A tryptophan lies beside a pair of histidines on a helical face of the target, a hemerythrin-like metal-binding protein from Thiocapsa. The trials below compare variants of a nanobody (VHH) modelled against that face. All structures and binding effects here come from computation, not experiment.

The target sequence, possibly one domain of the protein: MTQFVEWSAALSVGIDEIDAQHQALIDLINEVQDAVVGGVARERQLDALGRLAEYTKIHFAVEESLMRIFGYPDYERHKMQHEGLVRNMLEVQRRLALEQEAPIDEGLMRHLKHWLLDHILQSDQDYSRFFLAAGALSRHQKPSWSTRMWDHLYFCGSKCWS

The starting nanobody: EVQLVESGGGVVQPGGSLRLSCAASGFSYPPPIMYWYRQAAGIERELIASIGFWDTTVYVDSVKGRFTISRDNSENTMYLQMNSLRAEDTGLYYCTASEFDDDEDGDYTRTQYWGQGTLVTVSS

The predicted pose of the binder on its target:
């Protein structure tokens, strides 16, 4: 069965933990699509969409924390893009809750797919290039900046950074 | 074939209003998200507003409450209503949107299109 979104090396941003989170987002959007196409009960479709929305918020919090830690100059633009997706997802959930007969249709799923892929292929590549270039410019490279990001993420999560 | 054409810029006094338009054509499907950027002299181009699917909007703090982004999907046109204009709003205003080529499996190609810009001058 062909997946709605397929992971490929072209989607990699070069940071293992972020790539893993992007893969999890892809799995979740595929789960929503499979539930819709398979005609499962509406409550199960909405549950799948809700899990996608919650993981998206977590993923964005991780990315925003990394951007602040490493001083990414385009942080405010990136955060605004994140805010847009979250607002769109909340509006989708609100509308589907209020209009009990409204379906999760093909148009909505296409928008979510393209928004996710656009985000990965453009916005997340931009900040990963910044982190790699900053690391490559350091003459006294310590543990790699990707290792340091990973250590910060792993040991502290989003709450430790300020 | 894909074109974004801005219009509606001009000269206005502080406190005045302008309405910008961005006409989109040639896209294979309506872009899910469209953006307004502005560029003042000596400053990098900055994102100021976006409108997503189902017309969900986001604004930077400096324009919140003064600017309103909207979209008419039947005309493939995005608008930016700018009220209470200030001298610091002077600049070249661009719209942008992206298109995704996802035919033939797993090779996701993204293209971002920009308009030529429309100039807004708020004279003091």
């Amino acid at each position: 069965m062909t997946q709605f979104v397929e992971w490929s090396a072209a989607l990699s941003v070069g940071i293992d933990e972020i790539d893993a989170q992007h893969q999890a987002l892809i799995d979740l959007i595929n789960e929503v699509q499979d539930a819709v196409v398979g005609g499962v009960a509406r409550e199960r479709q909405l549950d799948a969409l809700g899990r996608l929305a919650e993981y998206t918020k977590i993923h964005f919090a991780v990315e925003e924390s990394l951007m602040r830690i490493f001083g990414y100059p385009d942080y405010e633009r990136h955060k605004m893009q994140h805010e847009g997706l979250v607002r769109n997802m909340l509006e989708v959930q609100r509308r589907l809750a209020l209009e009990q007969e409204a379906p999760i249709d093909e148009g909505l799923m296409r928008h979510l797919k393209h928004w996710l892929l656009d985000h990965i292929l453009q916005s997340d590549q931009d900040y990963s290039r910044f982190f790699l270039a900053a690391g490559a410019l350091s003459r006294h490279q310590k543990p790699s900046w990707s290792t340091r990001m990973w250590d910060h993420l792993y040991f502290c999560g989003s709450k430790c950074w300020s | 074939e894909v074109q974004l054409v801005e219009s509606g810029g001009g000269v206005v006094q502080p406190g005045g209003s302008l309405r910008l338009s961005c006409a989109a054509s040639g896209f294979s499907y309506p872009p899910p998200i469209m953006y307004w950027y502005r560029q003042a002299a000596g400053i990098e181009r900055e994102l100021i507003a976006s409108i997503g699917f189902w017309d969900t909007t986001v604004y930077v703090d400096s324009v919140k409450g003064r600017f309103t982004i909207s979209r008419d999907n039947s005309e493939n046109t995005m608008y930016l209503q700018m009220n209470s204009l200030r001298a610091e709003d002077t600049g070249l205003y661009y719209c942008t949107a992206s298109e995704f080529d996802d035919d033939e499996d797993g090779d996701y190609t993204r293209t971002q299109y920009w308009g030529q810009g429309t100039l807004v001058t708020v004279s003091s």

Numbering runs sequentially along each chain and follows no antibody scheme. Every swap is in the binder, and each trial starts from the baseline, the best design so far.

## Trial 1: Position 100

F100 in CDR3 rests against target H114, L117, D118 and L121. What does F100→W do?

It is predicted to diminish binding, so the baseline stands. The variant cannot be placed on the target with confidence, and crowding by the larger ring is only a guess.

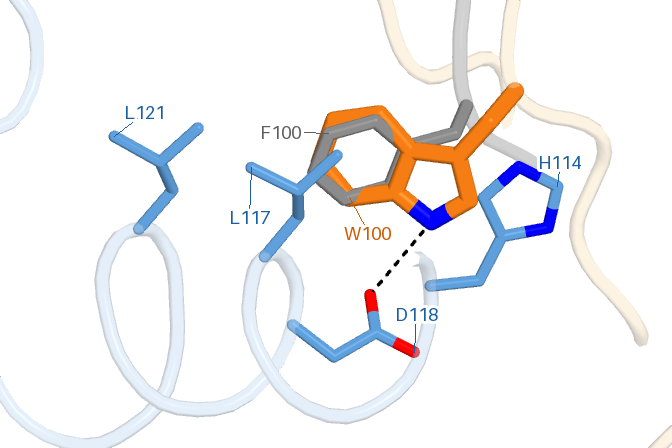
F100→W beside target H114, L117, D118 and L121, with the old side chain gray, the new one orange and target residues blue. These views use one predicted model apiece and draw its polar contacts as dashes; the discussion ignores those that don't recur across predictions.

## Trial 2: Position 56

T56 in CDR2 touches target N88 and hydrogen-bonds to it. How does T56→V fare?

Predicted affinity is higher, and V56 joins the baseline. Valine contacts target R87, N88 and E91, while the backbone of binder F53 gains a hydrogen bond to N88. A methyl in place of the hydroxyl probably suits the carbon stems of these polar side chains.

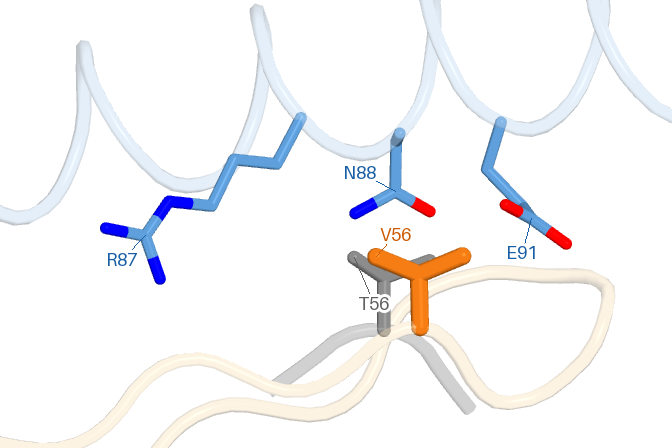
T56→V with target R87, N88 and E91.

## Trial 3: Position 53

Besides that backbone bond, F53 in CDR2 nestles among target V92, L108, H111, L112 and W115. What follows from F53→Y?

Predicted binding is about the same, and F53 stays. Tyrosine adds a hydrogen bond to target D105 and contact with G107 but leaves L112 and W115, so gains and losses may cancel.

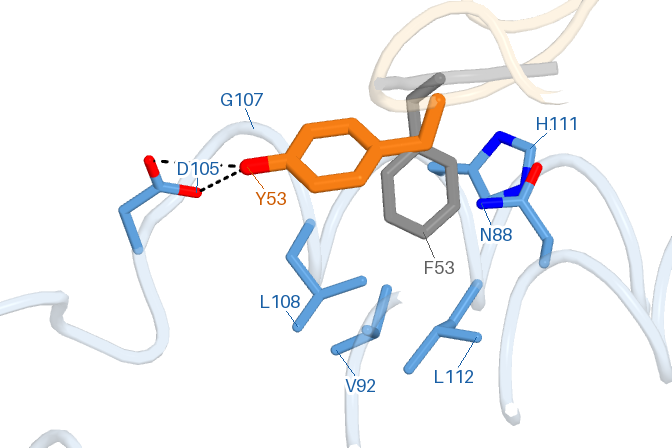
F53→Y among target V92, D105, G107, L108, H111 and L112.

## Trial 4: Positions 32, 100 and 110

P32 in CDR1 touches target H111, H114 and W115. In CDR3, F100 meets target H114 and L117, while binder R110 salt-bridges target D118 and touches L121. What happens with P32→H, F100→Y and R110→N?

The set is expected to hurt badly and is dropped. H32 hydrogen-bonds to target H111, Y100 keeps the same neighbours, and N110 makes only a hydrogen bond to target D118. Losing the charge pair is a plausible cause, though no swap is isolated.

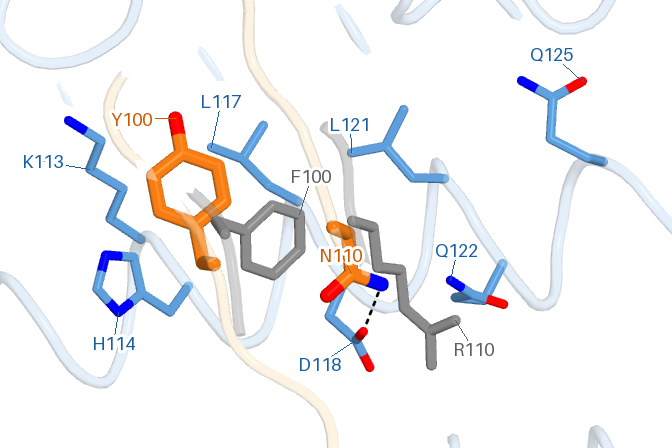
F100→Y and R110→N near target H114, L117, D118 and L121.

## Trial 5: Position 35

Y35 in CDR1 only grazes target Q81. What is the effect of Y35→H?

Predicted affinity is far lower, leaving the baseline unchanged. Histidine has no stable target contact, and binder P32 loses touch with target H114. These small changes do not explain so large a drop.

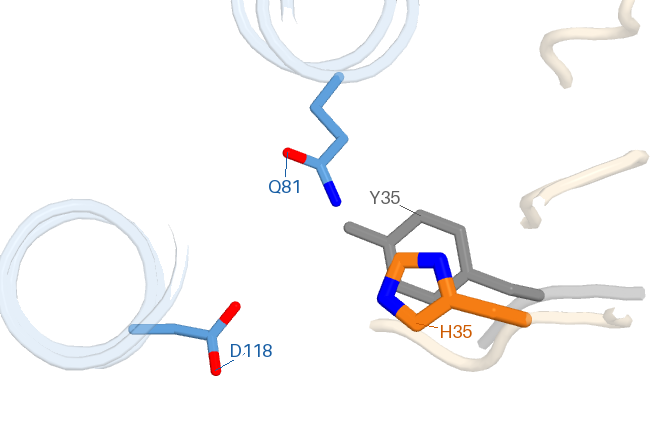
Y35→H with target Q81 and D118.

## Trial 6: Position 108

Y108 in CDR3 lies against target L11 and L117 and hydrogen-bonds to the backbone of target E6. How does Y108→K compare?

It is predicted to diminish binding sharply and is not kept. Lysine retains only target L117. Giving up target L11 and placing a charge beside leucines may both be costly.

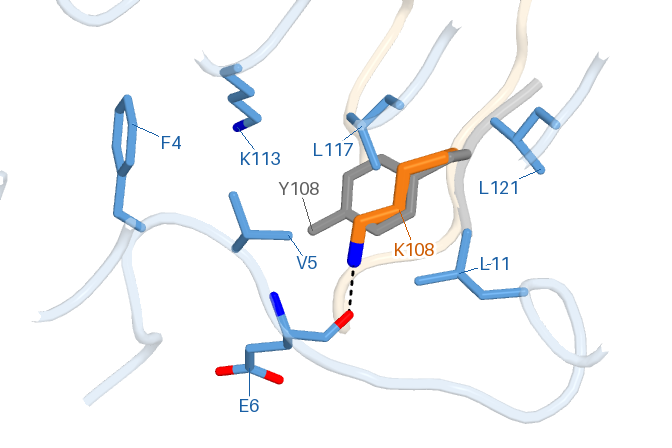
Y108→K near target E6, L11, K113 and L117.

## Trial 7: Positions 30, 58 and 108

P30 in CDR1 brushes target H111, V58 in CDR2 contacts target M80 and E83, and Y108 meets target E6, L11 and L117. What comes of P30→S, V58→S and Y108→W?

Together they are expected to hurt, so none is kept. S30 has no lasting contact, S58 hydrogen-bonds to the backbone of target M80, and W108 adds target S8 and L121. Lost packing at position 58, or between binder R110 and target D118, may outweigh the additions.

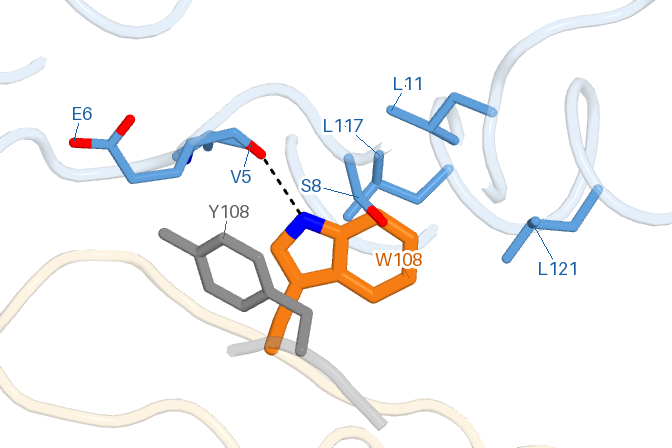
Y108→W with target E6, S8, L11, L117 and L121, the old binder overlaid on the new pose.

## Trial 8: Position 56

V56 sits against target R87, N88 and E91. What does the extra carbon of V56→I do?

Predicted affinity is lower, so valine remains. Isoleucine reaches the same three residues, suggesting that its added bulk must be accommodated without earning a new partner.

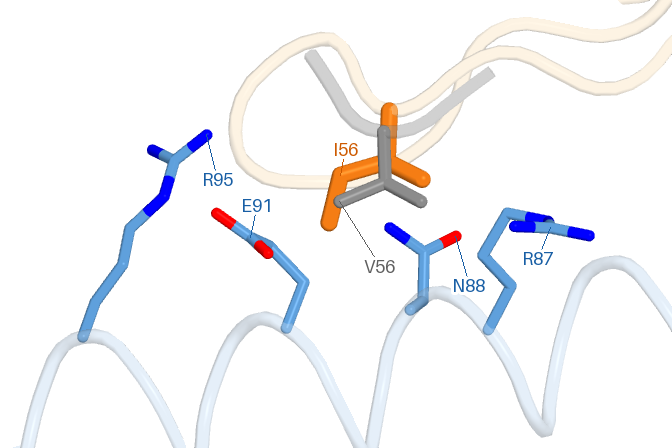
V56→I beside target R87, N88, E91 and R95.

## Trial 9: Position 32

P32 in CDR1 leans on target H111, H114 and W115. How does P32→S turn out?

The swap is predicted to boost binding and enters the baseline. Serine still touches target H111 and W115 and now hydrogen-bonds to H111. A small polar group probably suits this histidine-lined spot. H32 also makes that bond in trial 4, where other swaps obscure its value.

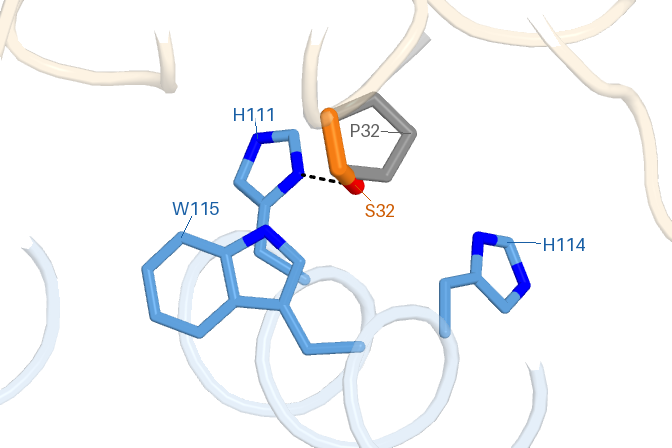
P32→S with target H111, H114 and W115.

## Trial 10: Positions 50, 59 and 108

S50 and Y59 in CDR2 scarcely reach target M80, while Y108 contacts target V5, L11, L117 and the E6 backbone. What do S50→W, Y59→F and Y108→P do together?

They are expected to help, and all three carry forward. W50 spreads over target Q81, G84, L85 and N88, F59 stays marginal, and P108 touches only target L11. The target's glycine may leave room for a broad ring, but this trial cannot assign credit to any one swap.

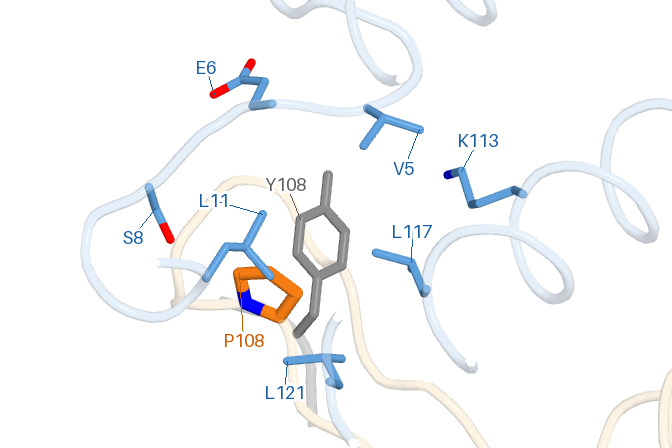
Y108→P near target V5, E6, L11 and L117.

## Trial 11: Position 56

V56 still contacts target R87, N88 and E91. What happens when V56→L moves the branch point outward?

Predicted affinity is much lower, and the baseline holds. Leucine loses target R87, and binder V58 comes away from target E83 and R87. The longer side chain seems to fit poorly and unsettle its neighbour.

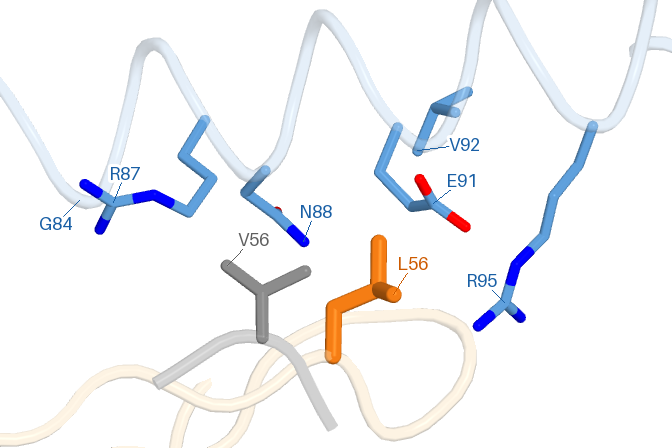
V56→L among target G84, R87, N88 and E91.

## Trial 12: Positions 56, 108 and 112

V56 has those same partners, while in CDR3 P108 touches target L11 and Q112 skims target Q122. How do V56→Q, P108→F and Q112→N fare?

The trio is predicted to diminish binding greatly and is discarded. Q56 loses target R87, F108 adds target L117 and L121, and N112 remains peripheral. Target N88 loses its packing with binder W50 and its hydrogen bond to binder F53. Disruption around position 56 would fit the other long side chains tried there, though the swaps are not separated.

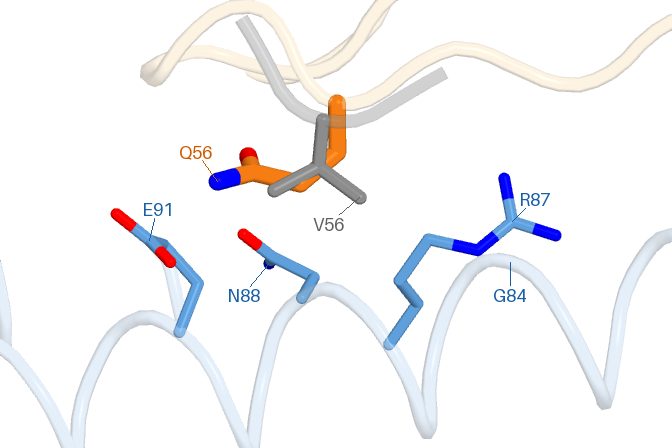
V56→Q with target G84, R87, N88 and E91.

## Trial 13: Position 108

P108 contacts target L11 alone. What does restoring tyrosine with P108→Y do?

It is expected to hurt, so proline stays. Tyrosine adds target V5, K113 and L117 and a hydrogen bond to the E6 backbone, so contacts do not explain the result. Proline may instead hold CDR3 in a favorable shape, and it probably contributes to the gain in trial 10.

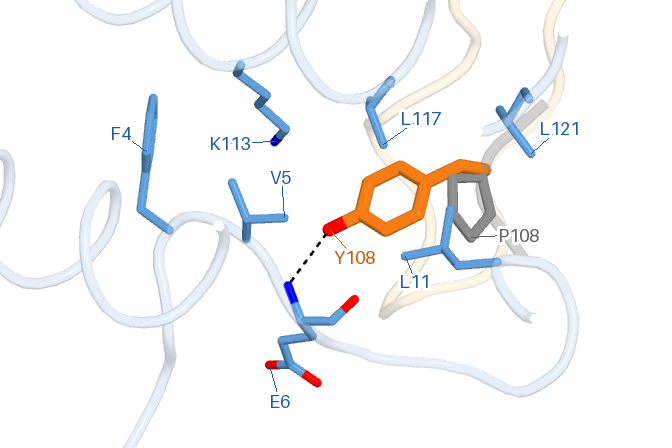
P108→Y beside target V5, E6, L11, K113 and L117.

## Trial 14: Positions 30, 50 and 102

P30 has no regular target partner, W50 covers target Q81, G84, L85 and N88, and D102 in CDR3 salt-bridges target K113. What results from P30→E, W50→S and D102→E?

Predicted affinity hardly moves, and the baseline is retained. E30 grazes target H111, S50 grazes target M80, and E102 makes no persistent contact. Either the tryptophan and salt bridge matter less than they appear to, or other changes compensate, such as binder W54 reaching target E91.

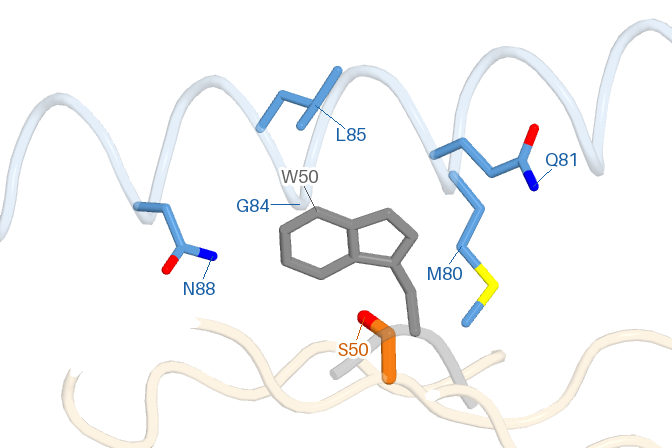
W50→S with target M80, Q81, G84, L85 and N88.

## Trial 15: Positions 52, 53 and 59

In CDR2, G52 lightly touches target N88 and F59 target M80. F53 contacts target N88, V92, L108 and H111, with its backbone bonded to N88. How do G52→S, F53→M and F59→I compare with the baseline?

They are expected to hurt severely and are set aside. S52 hydrogen-bonds to target N88 and I59 stays marginal, but M53 keeps only a faint contact with target H111. The lost aromatic packing is a likely cause, although replacing glycine could also distort the loop.

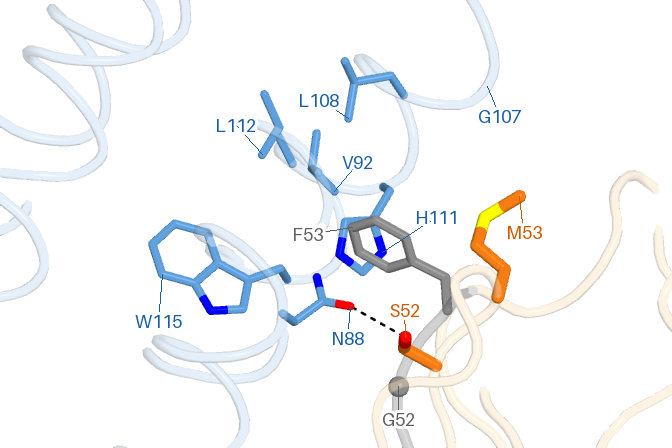
F53→M and G52→S near target N88, V92, L108 and H111.

## Trial 16: Position 29

Y29 in CDR1 lies against the target's R110. What does Y29→N change?

Predicted affinity is lower, and tyrosine is kept. Asparagine hardly reaches that arginine, probably because it lacks the length and broad face of an aromatic ring.

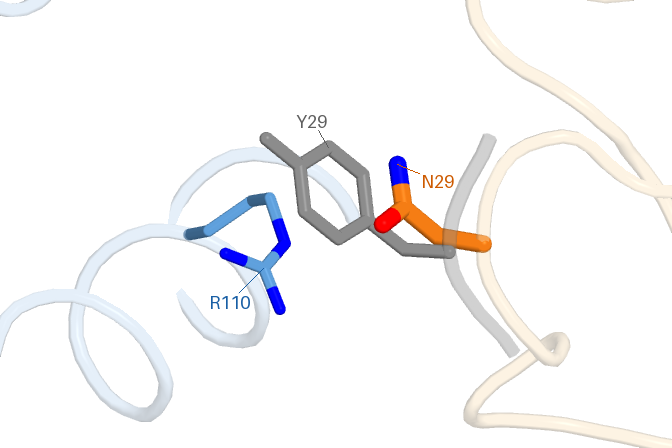
Y29→N beside target R110.

## Trial 17: Position 35

Y35 now rests on target Q81 and hydrogen-bonds to target D118. How does Y35→N fare?

It is predicted to boost binding and becomes the baseline. Asparagine has no stable target contact. Elsewhere, binder S32 gains a hydrogen bond to target H114 and binder P108 reaches target L117, while binder D102 loses its salt bridge. The benefit may be indirect. Histidine also lacks contacts here yet fares badly on an earlier baseline, a difference the contacts leave unexplained.

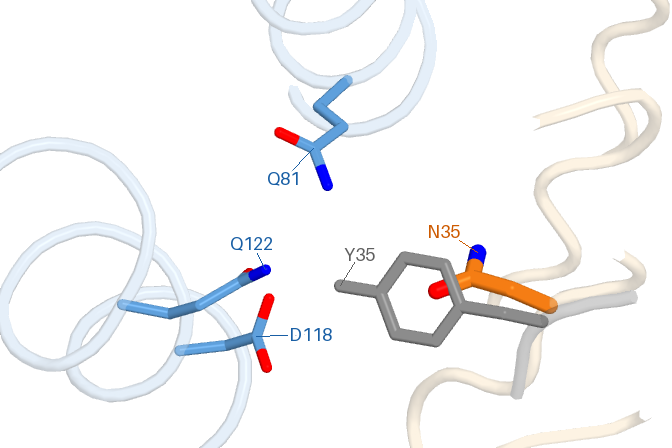
Y35→N with target Q81, D118 and Q122.

## Trial 18: Position 107

D107 in CDR3 hydrogen-bonds to target S8 and touches target A10. What is the effect of D107→T?

Predicted binding is essentially unchanged, so D107 stays. Threonine only brushes both residues, suggesting that the hydrogen bond adds little, perhaps because water can replace it.

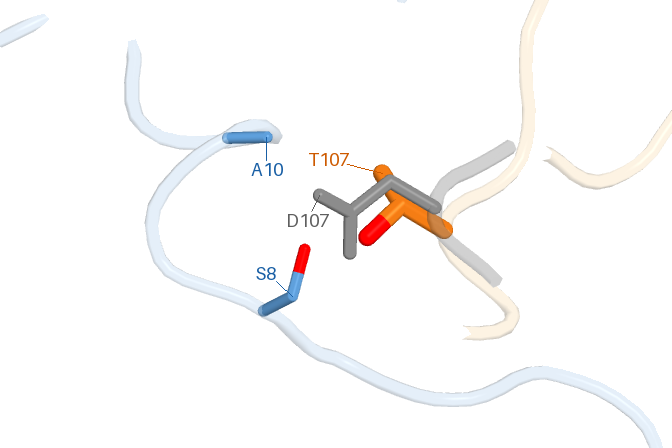
D107→T beside target S8 and A10.

## What the target favors

The best design overall comes from trial 17, with predicted affinity far higher than the start and a confidently modelled interface. It carries P32→S, Y35→N, S50→W, T56→V, Y59→F and Y108→P.

Its sequence: EVQLVESGGGVVQPGGSLRLSCAASGFSYPPSIMNWYRQAAGIERELIAWIGFWDVTVFVDSVKGRFTISRDNSENTMYLQMNSLRAEDTGLYYCTASEFDDDEDGDPTRTQYWGQGTLVTVSS

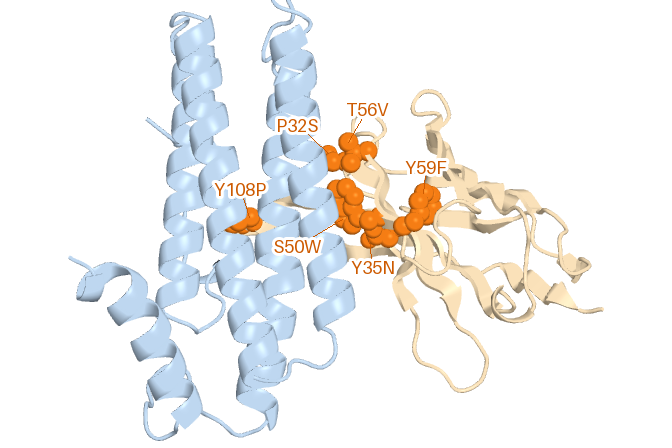
The final complex, with the target pale blue, the binder pale orange and side chains that differ from the start as orange spheres.

In CDR2, the predictions favor an aromatic ring at 53 against target V92, L108 and H111, with binder W54 alongside, and a compact valine at 56 against target R87, N88 and E91. Binder L47, V58 and V60 cover target M80. Binder W50 adds a broad contact of unproven value.

In CDR1, they favor an aromatic at 29 against target R110, a small hydrogen-bonding serine at 32 by the target's histidines, and asparagine at 35. In CDR3, they favor phenylalanine at 100 by target H114 and L117, proline at 108 by target L11, and probably arginine at 110 paired with target D118.

The predictions argue against side chains larger than valine at 56, tryptophan at 100, histidine at 35 and lysine at 108. They also give no consistent reward for extra contacts, and at positions 56 and 108 they prefer a compact residue to one that reaches farther.